# Tuning a nanobody against a Rhizobium BON domain

The starting design was a 118-residue nanobody set against the helices of a BON domain-containing protein from Rhizobium.

Target sequence: MKFGPDNYNHEERCSQGHSSASTIATIEAALSADPEIDSSAIEIRMLGPVVLLEGFITKAVDRDKAISLAAMIVGWENVHDRMLSRFPTQ

Starting nanobody: EVQLVESGGGLVQPGGSLRLSCAASDYSISTYNMGWYRQAPGKGREFVAAIRDNGVTVYADSVKGRFTISRDNSKNTVYLQMNSLRAEDTAVYYCAAFHWRRGNLQYWGQGTQVTVSS

Backbone model:
Amino acid sequence: MKFGPDNYNHEERCSQGHSSASTIATIEAALSADPEIDSSAIEIRMLGPVVLLEGFITKAVDRDKAISLAAMIVGWENVHDRMLSRFPTQ
Amino acid sequence: EVQLVESGGGLVQPGGSLRLSCAASDYSISTYNMGWYRQAPGKGREFVAAIRDNGVTVYADSVKGRFTISRDNSKNTVYLQMNSLRAEDTAVYYCAAFHWRRGNLQYWGQGTQVTVSS
Repeated sequence: MKFGPDNYNHEERCSQGHSSASTIATIEAALSADPEIDSSAIEIRMLGPVVLLEGFITKAVDRDKAISLAAMIVGWENVHDRMLSRFPTQ
Repeated sequence: EVQLVESGGGLVQPGGSLRLSCAASDYSISTYNMGWYRQAPGKGREFVAAIRDNGVTVYADSVKGRFTISRDNSKNTVYLQMNSLRAEDTAVYYCAAFHWRRGNLQYWGQGTQVTVSS
């Protein structure tokens, strides 16, 4: 007998209790407060319930951490990663 | 498998305080980000507070200044101190563990009821 967390996938659309601006501010605060993440080039936007992570990251582990932080706030299903790696310019 | 058990819920008057505990078993929570979430009847889950594996804390705007999340890795337990409680804080409160790097790896408790009513 098992119960999964599948019923949480629609939290933002159903009754998050927070505005889009408040949600963005919360994620920005989480990223800025974390000394292990270089978040200086990360941009956050919302499209409905979905959080878009855009901009640049320099370390692959920072990408995973940023996604995990946002997912804790809005739910895993609602985070879309569009960040670009800042490697040598082309 | 990580099992999470919340406790400390109950009935409290507006302005009162409660302290929720979330005890984990089978695995150490030291490599997990821990969070508290709440769900009122007929509504979706709402983020309340989180504490990262490195101790960094994050709060929803609606609870800042009133709620404090903390963790005690030696007891494998996470706490939510809730002060200045209001009727709108009434909900089932869930503890969750999210792996620090693999955000899709998560475990949830069964929830504890908090009711704020005069």

Numbering runs sequentially along each chain and follows no antibody scheme. Every structure and every effect on binding here was computed, and none was measured.

The nanobody's CDR2 lay along the target's Ala30, Ala33 and Asp34, while CDR3 reached Val61, Asp64, Lys65, Ser68 and Trp76. Between them, the target's Met72 met the binder's Asn33, Tyr37, Ala50 and Phe98. Each design was compared with the template, the best version up to that point.

## CDR2 and CDR3

The first swap, Arg52Tyr, replaced a CDR2 arginine that formed a salt bridge with the target's Asp34. Predicted binding improved, and this became the template. In a shifted pose, the tyrosine hydrogen-bonded to the backbone of Ala30 and rested against Ala30, Asp34 and Leu69. Covering this partly nonpolar patch was probably worth more than the charge pair.

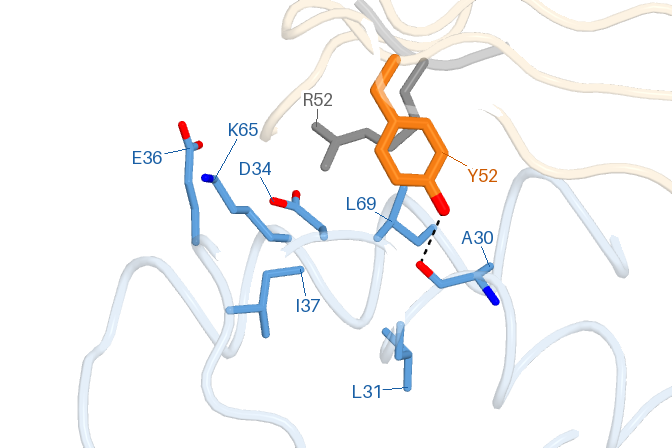
Arg52Tyr near Ala30, Asp34 and Leu69, with the old side chain gray, the new one orange and target residues blue. Each close-up shows one of several predicted models, with close polar atoms joined by dashes; a bond that most other predictions lack is treated as absent in the text.

Val56Asp/Gly103Ser changed a CDR2 valine lying against the target's Ala33 and a CDR3 glycine that grazed Ser68 and Trp76. Relative to the template, the pair sharply lowered predicted affinity. The nanobody docked differently, with Asp56 salt-bridged to the target's Arg82 and Ser103 touching Arg63 and hydrogen-bonding to Asp64. Either swap could have been responsible.

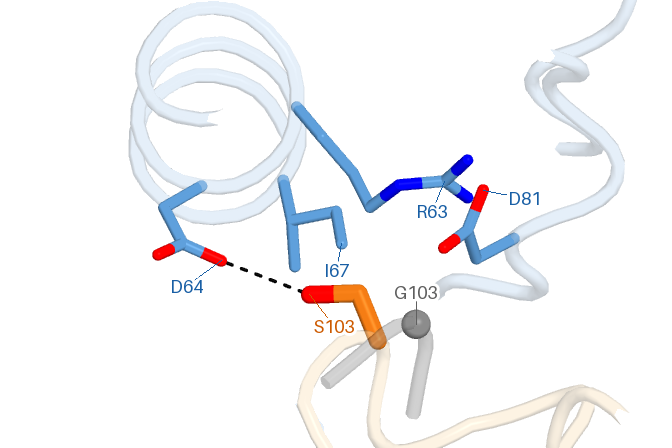
Gly103Ser near the target's Arg63 and Asp64, with the old binder laid onto the new pose.

Tyr52Asn/Val56Ile altered both the tyrosine spanning the target's Ala30, Asp34 and Leu69 and the valine on Ala33. It pushed modelled binding far downward. No reliable pose emerged, so there were no contacts to explain the drop.

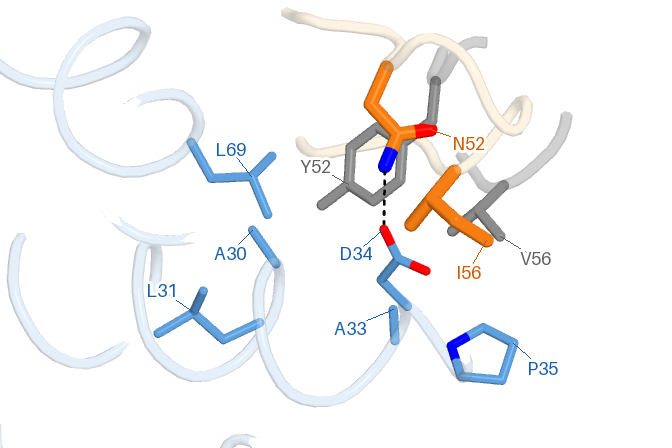
Tyr52Asn/Val56Ile beside the target's Ala30, Ala33, Asp34 and Leu69.

Arg102Tyr replaced a CDR3 residue with no consistent hold on the target. With it included, the binder was expected to track the template closely. The pose shifted, but the tyrosine only brushed Asp64, suggesting a peripheral position. The swap was not kept.

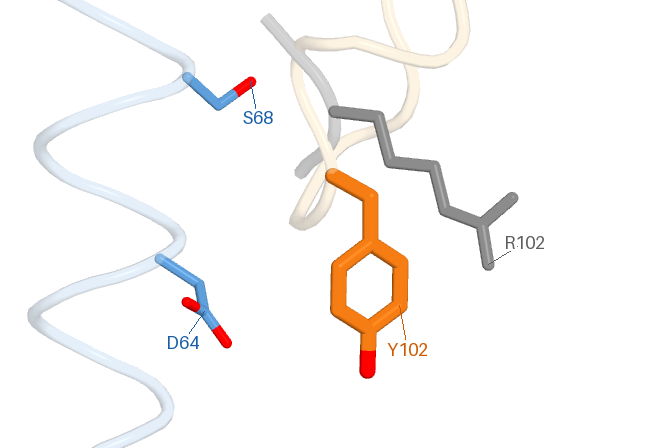
Arg102Tyr near the target's Asp64 and Ser68.

Tyr52Leu/Val56Asn returned to the tyrosine bonded to the target's Ala30 backbone and the valine against Ala33. With both swaps in place, predicted binding was much stronger, and this became the template.

The pose adjusted, with Leu52 nestled against Ala33, Asp34 and Leu69, while Asn56 touched Ala33 and hydrogen-bonded to its backbone. The binder's Asn54 switched its hydrogen bond from Asp34 to that same backbone, and Val58 picked up Ala29. Backbone carbonyls at a helix end often lack partners, so amides may suit this spot, though the gain belonged to the pair.

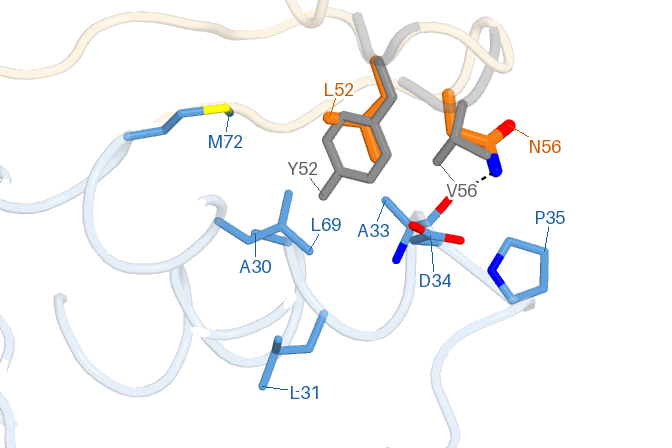
Tyr52Leu/Val56Asn around the target's Ala33, Asp34 and Leu69.

Tyr59Leu changed a CDR2 residue that only skimmed the target's Thr26. Computed binding was preserved, and the template stayed. Leucine skimmed Thr26 too, so neither side chain seemed to contribute much.

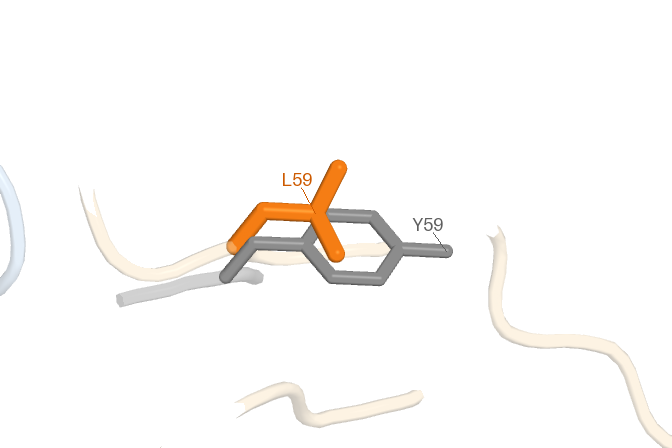
Tyr59Leu, with no target residue close enough to draw.

Asn56Arg replaced the amide that lay against the target's Ala33 and bonded to its backbone. It lowered predicted affinity from the template's baseline. Arginine still touched Ala33 but lacked the hydrogen bond, and the binder's Leu52 slipped off Asp34. The long side chain was probably a poor fit for so close a partner.

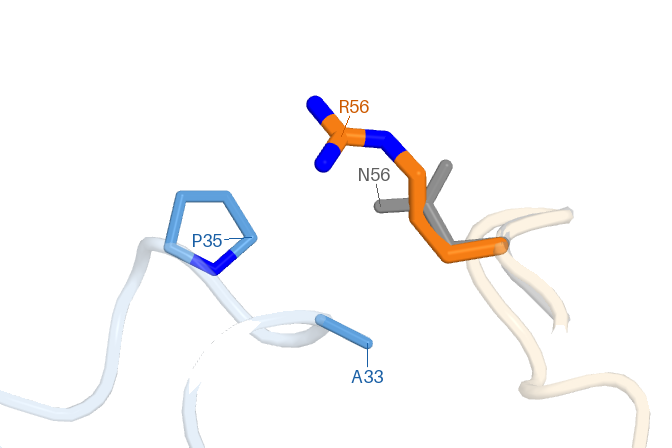
Asn56Arg beside the target's Ala33 and Pro35.

Asn56Thr put a shorter polar residue at that same Ala33 contact. It drove modelled binding steeply downward. Threonine kept both the packing and the backbone hydrogen bond, so that bond alone was not enough. Its neighbors moved, however: Leu52 left Ala33, Val58 left Ala29, and Asn54 went back to Asp34. Threonine's branched shape may have changed how the whole loop sat.

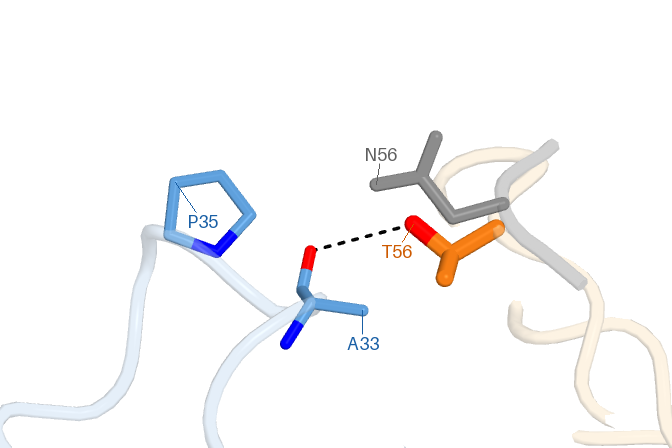
Asn56Thr beside the target's Ala33 and Pro35.

## Around the target's Met72 and Ile73

Phe98Trp enlarged a CDR3 ring that rested on the target's Met72. The binder was expected to perform much like the template, which was retained. Tryptophan additionally reached Ala71 and Trp76. As the pose shifted, the binder's Ala50 gained contact with Met72 while its Asn33 lost it, so the changes may have cancelled.

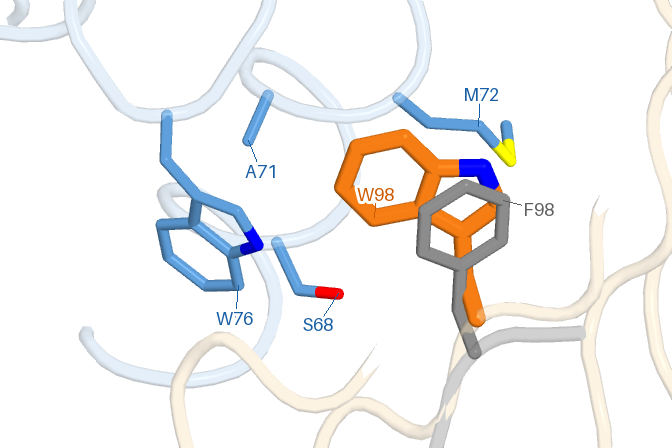
Phe98Trp among the target's Ala71, Met72 and Trp76.

Phe98Tyr added a hydroxyl to that ring on Met72. Predicted binding was about the same, and phenylalanine stayed. Tyrosine also leaned on Met72, with no new hydrogen bond. Any of these aromatic rings apparently covered the methionine well enough.

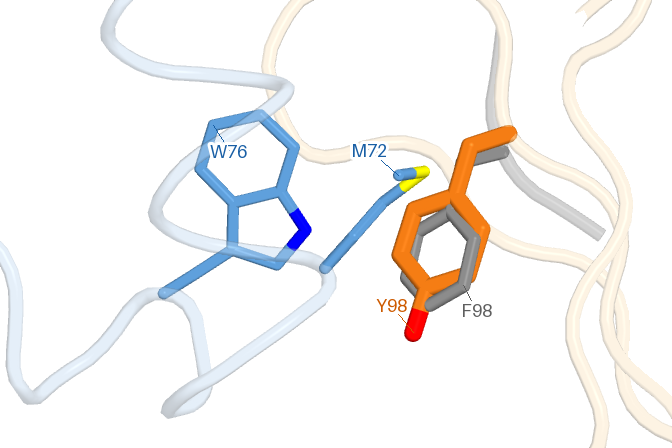
Phe98Tyr near the target's Met72 and Trp76.

Val58Trp replaced a small CDR2 side chain seated on the target's Ala29 and Ala30. Computed binding was severely impaired. Tryptophan touched more of the target, adding Ala33 and Ile73, but the binder's Asn54 traded the Ala33 backbone for Asp34, Asn56 lost its packing on Ala33, and Asp61 lost its hydrogen bond to Ser22. The bulky ring probably levered its neighbors out of place.

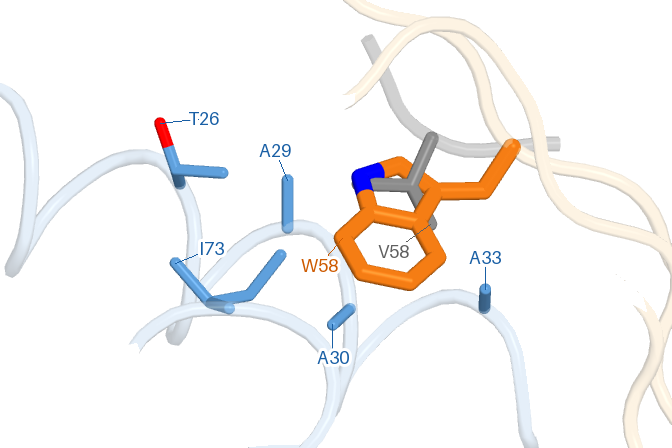
Val58Trp by the target's Ala29, Ala30, Ala33 and Ile73.

Ala50Met lengthened a CDR2 residue that hardly reached the target's Met72. It raised predicted affinity and became the template. With a shift in pose, methionine settled against Ala30, Met72 and Ile73. Its flexible, nonpolar chain likely filled space that alanine had left between the helices.

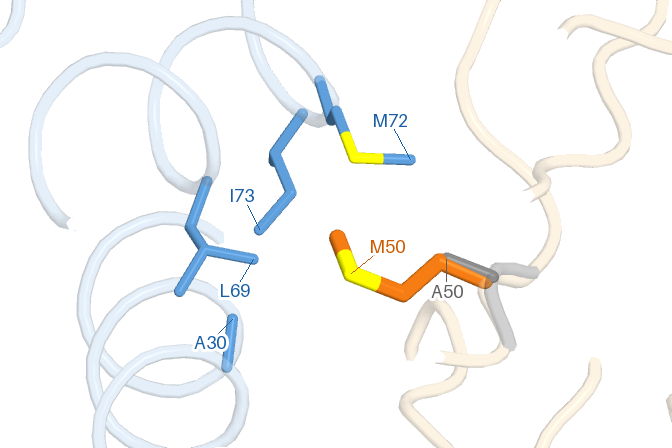
Ala50Met among the target's Ala30, Leu69, Met72 and Ile73.

## CDR1 and the neighboring loops

Asn33Asp put a charge on a CDR1 residue lying against the target's Met72. It pushed modelled binding downward. Aspartate kept that contact, but the pose moved and the binder's Leu52 lost Leu69. A carboxylate is costly to shield from water, which may explain the penalty beside a methionine.

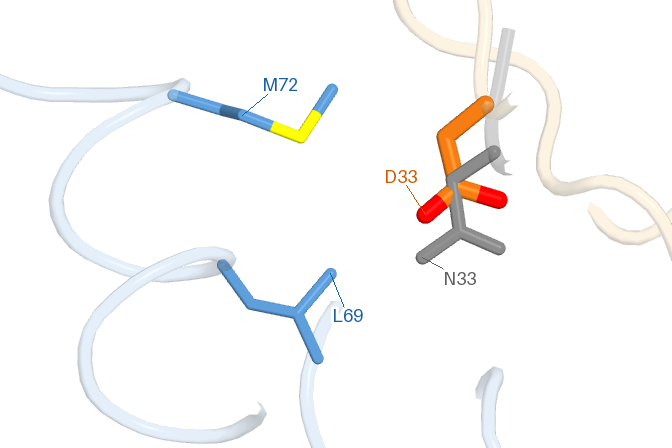
Asn33Asp near the target's Leu69 and Met72.

Met34Thr/Asn56Gly changed a CDR1 methionine that grazed the target's Met72, along with the asparagine bonded to the Ala33 backbone. With this pair, the binder was expected to underperform the template. Thr34 still grazed Met72, while Gly56 lost the hydrogen bond and scarcely met Ala33. The binder's Met50 also left Ala30, and its Trp100 left Asp64. Losing the amide was a plausible cause, but neither swap was tested alone.

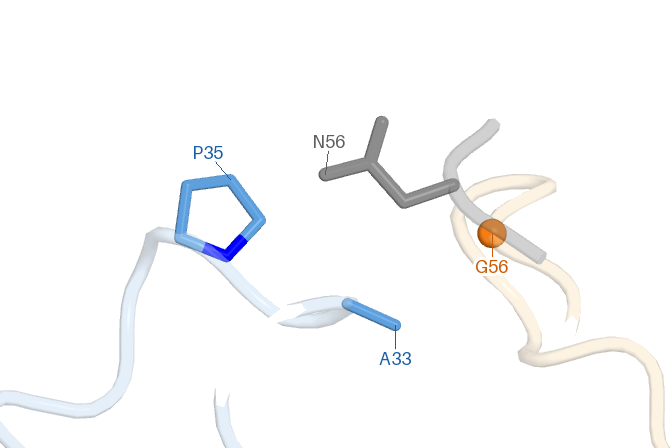
Asn56Gly beside the target's Ala33 and Pro35.

Asn104Arg replaced a CDR3 residue resting on the target's Trp76. Predicted binding was about the same as for the template, which stayed. The pose shifted and arginine lay against Trp76 as well, suggesting that this contact tolerated a longer, charged chain.

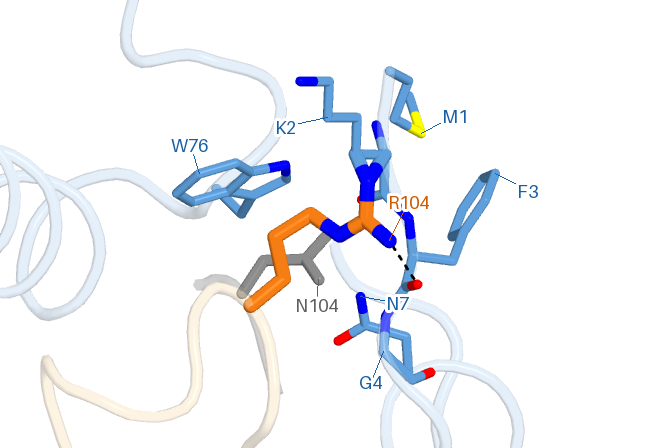
Asn104Arg near the target's Trp76 and N-terminal residues, with the old binder laid onto the new pose.

Gly35Ser/Leu52Lys changed a CDR1 glycine just within reach of the target's Met72 and the leucine against Ala33, Asp34 and Leu69. Computed binding was greatly impaired. No dependable pose was found, leaving the cause unresolved. Charge alone was not an obvious explanation, since the starting design had docked with arginine at position 52.

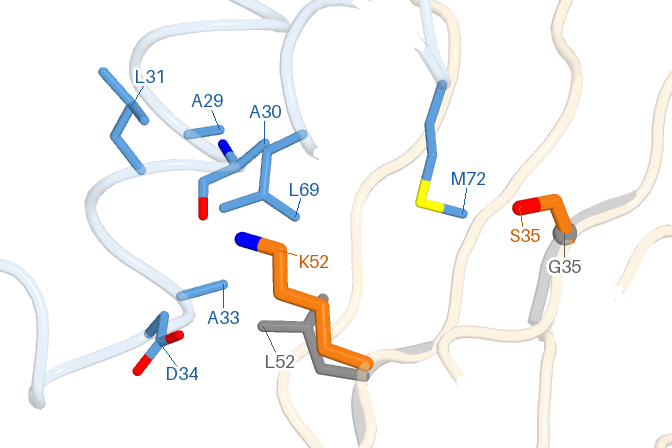
Gly35Ser/Leu52Lys near the target's Ala33, Asp34, Leu69 and Met72, with the variant laid onto the earlier design's pose.

## The interface as a whole

The best design carried Ala50Met/Arg52Leu/Val56Asn. Its interface was modelled with confidence, and its predicted binding was far stronger than that of the start.

Final nanobody: EVQLVESGGGLVQPGGSLRLSCAASDYSISTYNMGWYRQAPGKGREFVAMILDNGNTVYADSVKGRFTISRDNSKNTVYLQMNSLRAEDTAVYYCAAFHWRRGNLQYWGQGTQVTVSS

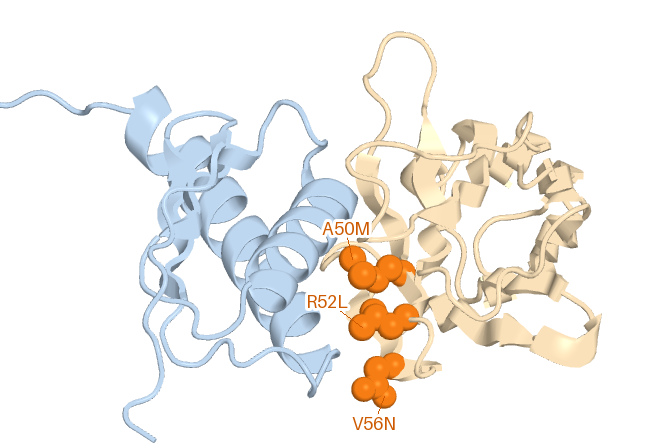
The final complex, with the target pale blue, the binder pale orange and side chains that differ from the start as orange spheres.

For this target, the predictions favor a close fit by CDR2. That means a flexible nonpolar chain such as methionine at binder position 50, reaching the target's Ala30, Met72 and Ile73, and leucine at 52, against Ala33, Asp34 and Leu69. Asparagines at 54 and 56 bond to the Ala33 backbone, and a compact valine at 58 covers Ala29 and Ala30.

Around the target's Met72, they favor a neutral residue at binder position 33 and accept phenylalanine, tyrosine or tryptophan at 98. The binder's Tyr37, Phe47, Asp61 and Trp100 also support the modelled interface but were never varied. Positions 59, 102 and 104 each tolerated the swap tried, without benefit.

The predictions argue against tryptophan at 58, arginine or threonine at 56, and aspartate at 33. Asparagine or lysine at 52, and aspartate, isoleucine or glycine at 56, also call for caution, though these fared poorly only in pairs. Extra contacts appear useful when they fill a gap and leave CDR2 seated on the target's Ala33.